# Designing an antibody against a FlgD Ig-like domain

A phenylalanine sits on a strand of our target, a FlgD Ig-like domain-containing protein from Deinococcus. Its nonpolar ring shares the site with a histidine, several arginines and loops rich in polar groups. Our binder is an antibody Fv, with heavy (HC) and light (LC) variable domains.

Target sequence: MRRAALLFPLLLSGAPSHAPVQLFLPGALTATQPRVTLRVKGLETPGRSLTTGLCQVRYTVFDRQGRALIGYPNRSTLCAEVGLGMNTVRGTWGAFTLDLSPVRAAKLPAGTYLMTAHIQAQDWGNRLTLVSNTAALRVP

Starting binder: VH: QVQLVQSGAEVKKPGSSVKVSCKASGGIFSDAVIHWVRQAPGQGLEWIGRIATVLDITNYNQKFKGRATITADKSTSTAYMELSSLRSEDTAVYYCAREDIYDMYGFEYWGQGTLVTVSS VL: QIQLTQSPSSLSASVGDRVTITCSASSSGNDLYWYQQKPGKAPKAWIYYTSNLQSGVPSRFSGSGSGTDYTLTISSLQPEDFATYYCQQYGPSEDTFGGGTKVEIK

This is the structural model for those sequences.
């Protein structure tokens, strides 16, 4: 068994054991943008790392009724088995880039839609799901 | 791996309300759309409504407009359906079911059902 | 709002028979779903996107259709296939089930 100890960060003393990491989308987007930056924010803690994978950085587009129309990547998407990682330096996290070409390929009727992003990640080895704010997505 | 466990059977009087719970385990709750579906004795499936848990947006079958309220508590991974102004024709088994927001493979996971009996 | 009409409402068949169930939508949709339900049990997801079998569904089951007309076919009926089958479709704001087709042993 090659499982890492997932409880290590919860045993740290003197600091918050799981200070939140937040995902941030721009509040308004257009489907004509080729890409969108998904920002990662959080309290800097020395030695903190966030790791994920290419198929674990995802978004969903919903209609105004909350029906999911597009999920990318999904279960049928083939992703390279490549880890993605980042560490904080002086309270700064990196960002992820979301490819909006699946949205344009869907040829949605013109209008306003809703978009969220999700990351399944490990924060100090603990598994967690990070969810962004909801953005308005305009389809011209 | 996803499991949906519902609250136990209830007996109610006409005019009262019932609130059925659906606790999810396994999977990621923010990826769920939770549907509520009922089945009266000897009858077919009737869709009541849904909640997209990440958005907290609900939609209802017009037949239940004003009587059904669907909510979710992300901290407990639990969805609820409340039906008010109960009548004898509301006697049914009430199911919760889950679809995934990424794949839309239909209602992949179902709770065990909750019998609600409305009698005087 | 979409209405789904299943036909027949019930049928009797023998083990080994070919069985066909239809589902007609009141308006054109992209995808249709099928569920199997046995007495006293919750429904099970059976076919998604009109023709794709859910995991664990035997290959004797198939789905087809487009526009408003859809079918579920069992090529050689087995004892475990006696159940009620429901079609389902997503609508713009509401989701809809068909009335069901009960497959009974003859």

Every structure and every change in binding here is computed, not measured. Numbering runs sequentially along each chain, without an antibody numbering scheme. Each design is built on the running best, initially the starting binder, and compared with it.

## 1. LC p.Gly91Asp

If I introduce LC p.Gly91Asp, does binding go down?

Prediction: Yes, it drops sharply. LC Gly91, in CDR-L3, only grazes target Arg67. An aspartate might seem a natural partner for arginine, but the variant cannot be placed reliably on the target. The loop may need glycine's small size or flexibility.

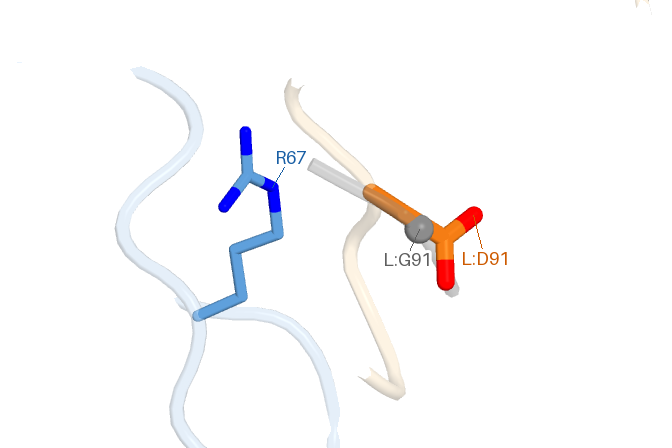
LC p.Gly91Asp laid onto the earlier pose, with the old residue gray, the new one orange and target Arg67 blue. Only one of the repeated predictions is pictured each time, with dashes for its possible hydrogen bonds; the text counts only contacts that most of the models share.

## 2. HC p.Tyr102Phe

Does HC p.Tyr102Phe sacrifice binding strength?

Prediction: No, modelled strength improves. HC Tyr102, in CDR-H3, rests against target Arg58, Gly71 and His118 and hydrogen-bonds to the histidine. Phenylalanine gives up that bond, keeps those neighbours and adds target Tyr59. Elsewhere, HC Ile57 loses touch with target Gln65.

The ring seems to fit better without its hydroxyl, perhaps because the hydrogen bond does not repay the cost of shedding water. This design becomes the running best.

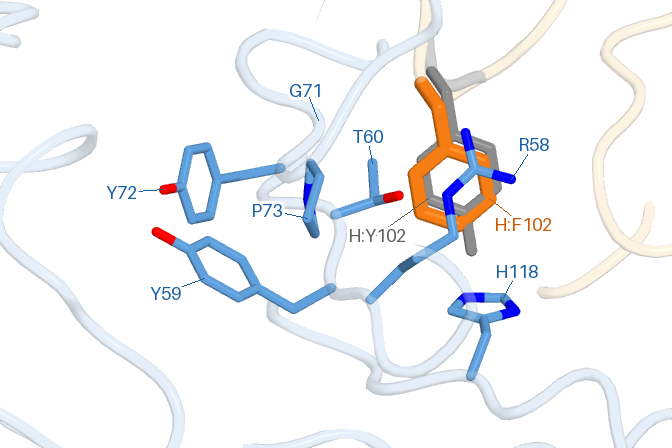
HC p.Tyr102Phe among target Arg58, Tyr59, Gly71 and His118.

## 3. HC p.Ile28Leu and HC p.Leu55Phe

In the model, do HC p.Ile28Leu and HC p.Leu55Phe tighten or loosen the complex?

Prediction: They loosen it greatly. HC Ile28, in CDR-H1, lies against target Gln120 and Thr129, while HC Leu55, in CDR-H2, meets target Phe62 and Thr134. No dependable arrangement emerges for the variant. Altered branching or a bulkier ring could spoil the fit, but their effects cannot be separated.

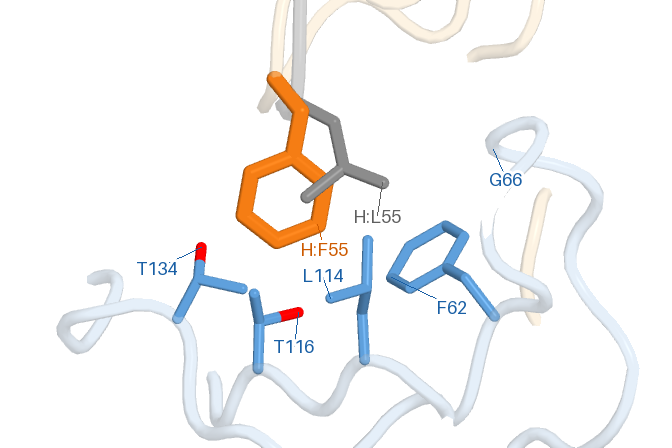
HC p.Leu55Phe laid onto the earlier pose, near target Phe62 and Thr134.

## 4. HC p.Ile28Thr

Is the effect of HC p.Ile28Thr on affinity positive, negative or null?

Prediction: Strongly negative. Where isoleucine leans on target Gln120 and Thr129, the smaller, more polar threonine makes no lasting contact, and the binder shifts. In this setting, it apparently offers nothing to replace the lost packing.

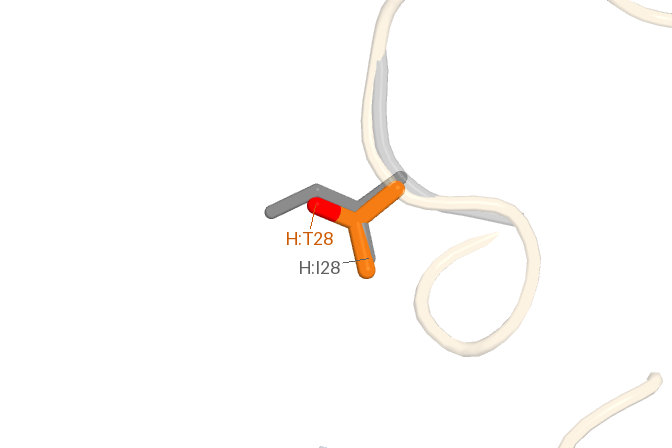
HC p.Ile28Thr with the old binder laid onto the new pose and no target residue near enough to draw.

## 5. HC p.Asp103Leu

If you try HC p.Asp103Leu, what would you anticipate for binding?

Prediction: A steep decline. HC Asp103, in CDR-H3, nestles against target Arg75, forming a salt bridge with its side chain and a hydrogen bond with its backbone. Leucine's side chain can form neither, which probably explains why the model finds no convincing complex.

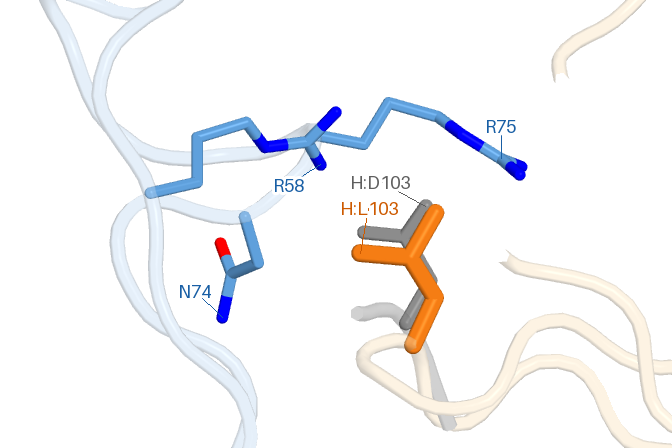
HC p.Asp103Leu laid onto the earlier pose, beside target Arg58, Asn74 and Arg75.

## 6. HC p.Ser30Gln and LC p.Tyr90Val

Can I order HC p.Ser30Gln with LC p.Tyr90Val without worrying about losing binding?

Prediction: Yes, binding is expected to stay about level. HC Ser30, in CDR-H1, skims target His118, Thr129 and Val131, and the longer glutamine settles against Val131. In CDR-L3, LC Val90 touches target Arg67 as the tyrosine does. HC Arg50 also comes close to that arginine, bringing positive charges together.

Small gains and costs may cancel. Neither change is carried forward.

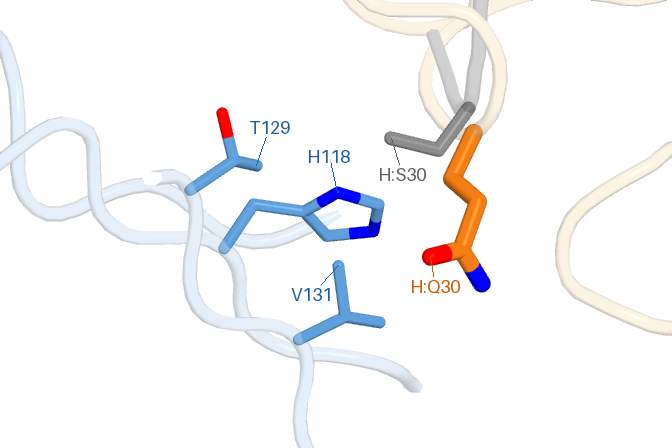
HC p.Ser30Gln beside target His118, Thr129 and Val131.

## 7. HC p.Leu55Trp and HC p.Met104Ser

If I introduce HC p.Leu55Trp and HC p.Met104Ser, does binding go down?

Prediction: Yes, by a wide margin. In the running best, HC Leu55 contacts target Phe62 and Thr134, and HC Met104, in CDR-H3, lies along target Leu69 and Ile70. The variant's placement is uncertain. Tryptophan may crowd the first patch, serine may leave the second uncovered, or both.

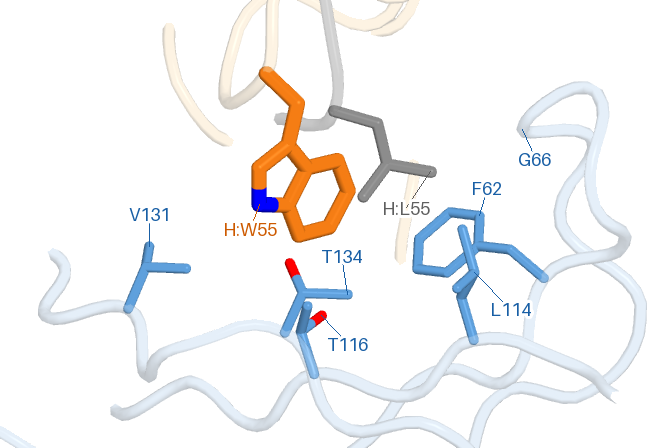
HC p.Leu55Trp near target Phe62, Leu114 and Thr134.

## 8. HC p.Ile101Gln

Does HC p.Ile101Gln sacrifice binding strength?

Prediction: Yes, much of the modelled strength is lost. HC Ile101, in CDR-H3, fits against target Thr60, Phe62 and Ala68. Glutamine yields no trustworthy structure, plausibly because its polar amide is a poor match for this largely nonpolar surface.

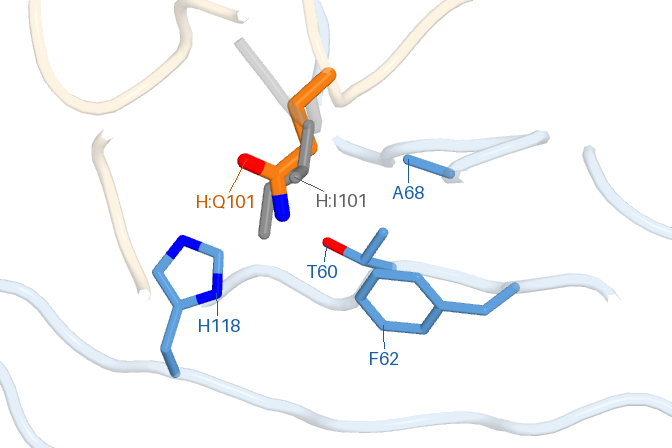
HC p.Ile101Gln among target Thr60, Phe62, Ala68 and His118.

## 9. HC p.Ser30Thr and LC p.Tyr90Trp

Do HC p.Ser30Thr and LC p.Tyr90Trp tighten or loosen the modelled complex?

Prediction: They loosen it severely. HC Ser30 sits at the edge of the site, LC Tyr90 rests on target Arg67, and their replacements' contacts cannot be read with confidence. Both positions accept other residues in design 6, so the trouble may be shape: threonine's branch or tryptophan's larger ring system.

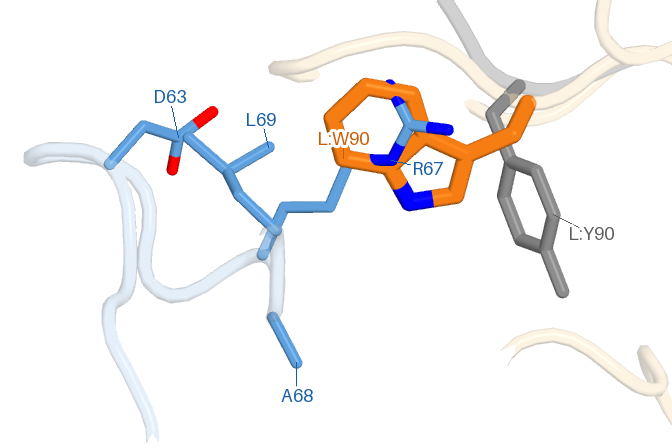
LC p.Tyr90Trp laid onto the earlier pose, near target Asp63, Arg67, Ala68 and Leu69.

## 10. HC p.Leu55Glu

Is the effect of HC p.Leu55Glu on affinity positive, negative or null?

Prediction: Negative, and large. Leucine's fit against target Phe62 and Thr134 gives way to an ill-defined complex. Here position 55 changes alone, so the loss belongs to it. Burying a carboxylate against a nonpolar ring is probably too costly.

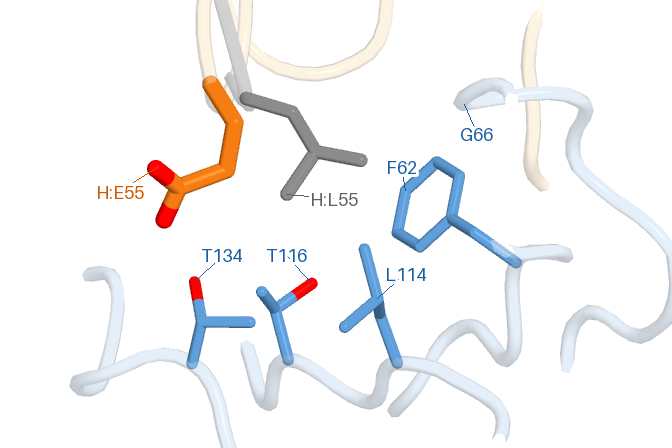
HC p.Leu55Glu laid onto the earlier pose, beside target Phe62 and Thr134.

## 11. HC p.Val54Tyr

What would you anticipate for binding with HC p.Val54Tyr?

Prediction: A major decline. HC Val54, in CDR-H2, tucks against target Phe62 and His118 in the running best. With tyrosine, the model cannot settle on a docking position, suggesting too little room for a large ring.

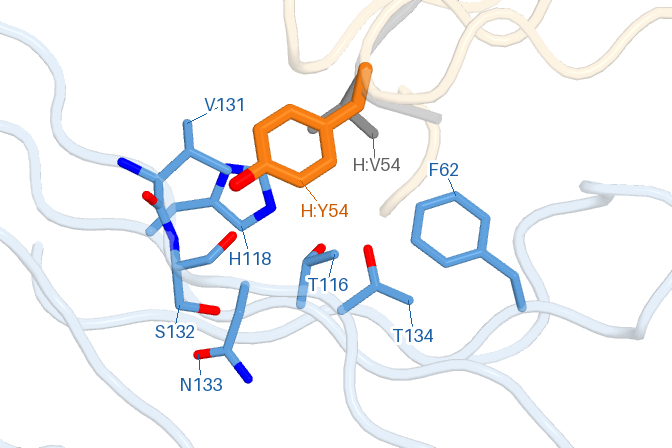
HC p.Val54Tyr laid onto the earlier pose, near target Phe62, His118 and Val131.

## 12. HC p.Arg50Pro and HC p.Phe102Leu

Can I order HC p.Arg50Pro with HC p.Phe102Leu and expect to keep binding?

Prediction: No, binding is expected to fall steeply. HC Arg50, in CDR-H2, only brushes target Gln65 and Arg67, whereas HC Phe102 sits against target Arg58, Tyr59, Gly71 and His118. The new contacts are unresolved. Proline could distort the backbone, and leucine lacks the flat ring, so either could be responsible.

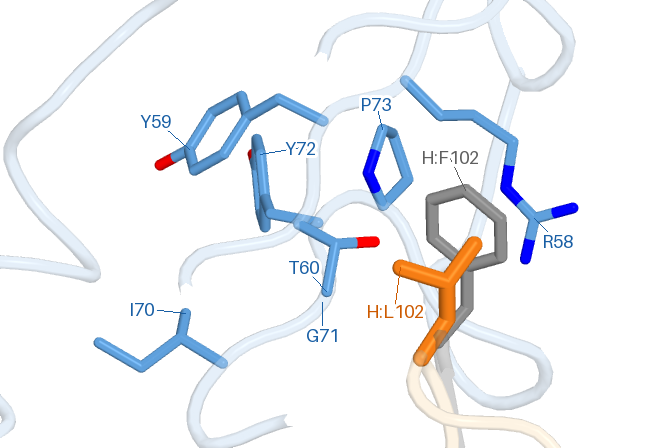
HC p.Phe102Leu laid onto the earlier pose, among target Arg58, Tyr59 and Gly71.

## 13. HC p.Arg50Ser and HC p.Leu55Ser

If I introduce HC p.Arg50Ser and HC p.Leu55Ser, does binding go down?

Prediction: Yes, it drops heavily. Small polar serines replace the arginine near target Gln65 and Arg67 and the leucine on target Phe62 and Thr134, leaving no credible bound structure. Lost nonpolar packing at position 55 would agree with design 10, though removing HC Arg50 may also matter.

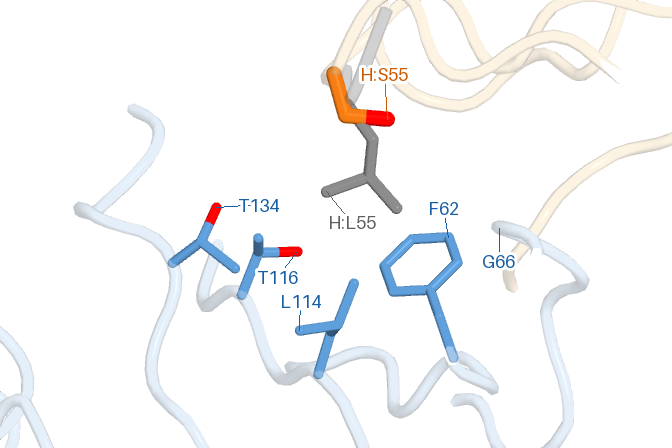
HC p.Leu55Ser laid onto the earlier pose, near target Phe62 and Thr134.

## 14. HC p.Ile28Thr and LC p.Asp31Arg

Does pairing HC p.Ile28Thr with LC p.Asp31Arg sacrifice binding strength?

Prediction: No, modelled strength improves greatly. HC Thr28 keeps isoleucine's contact with target Thr129 and swaps packing against target Gln120 for a hydrogen bond. In CDR-L1, LC Asp31 has no consistent partner, but arginine reaches the backbone of target Ala68 and Leu69 and hydrogen-bonds to both.

Target Arg67 gains a hydrogen bond with the LC Gly91 backbone and a salt bridge with LC Asp95, although the like-charged HC Arg50 also draws near.

Only LC Arg31 distinguishes this binder from design 4, so it turns a large predicted loss into a large gain. It may anchor a pose in which threonine can reach its partner. Whether threonine itself helps is unknown, since the arginine is never tried alone. Both changes are kept.

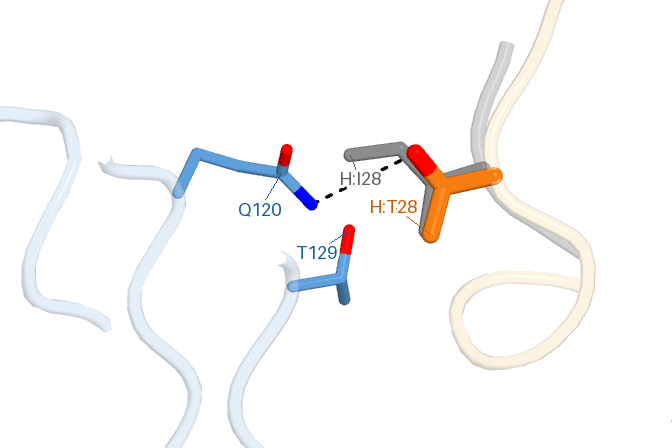
HC p.Ile28Thr beside target Gln120 and Thr129.

## What this target wants

Design 14 is the overall best, predicted to bind far better than the start. It carries HC p.Ile28Thr, HC p.Tyr102Phe and LC p.Asp31Arg.

Final binder: VH: QVQLVQSGAEVKKPGSSVKVSCKASGGTFSDAVIHWVRQAPGQGLEWIGRIATVLDITNYNQKFKGRATITADKSTSTAYMELSSLRSEDTAVYYCAREDIFDMYGFEYWGQGTLVTVSS VL: QIQLTQSPSSLSASVGDRVTITCSASSSGNRLYWYQQKPGKAPKAWIYYTSNLQSGVPSRFSGSGSGTDYTLTISSLQPEDFATYYCQQYGPSEDTFGGGTKVEIK

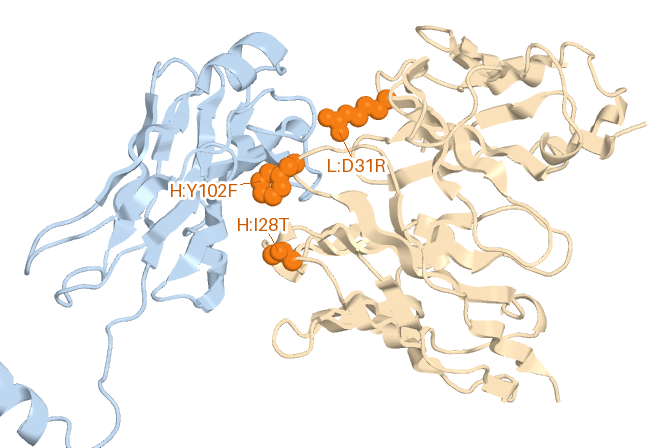
The final complex, with the target pale blue, the binder pale orange and side chains that differ from the start as orange spheres.

The predictions favor modestly sized nonpolar side chains around target Phe62: HC Val54, Leu55 and Ile101. At HC position 102 they prefer phenylalanine to tyrosine, while HC Met104 covers target Ala68, Leu69 and Ile70.

Around that core, they favor acidic partners for the target's arginines. HC Asp103 and Glu108 pair with target Arg75, HC Asp31 with target Arg58, and LC Asp95 with target Arg67, though only HC Asp103 is tested by substitution. They also favor glycine at LC 91 and a long hydrogen-bond donor, arginine, at LC 31 alongside HC Thr28. HC 30 and LC 90 allow some variation, accepting glutamine with valine but not threonine with tryptophan.

The predictions argue against a large ring at HC 54, a negative charge at HC 55 or LC 91, a polar amide at HC 101, a nonpolar replacement for HC Asp103, and HC Thr28 without LC Arg31.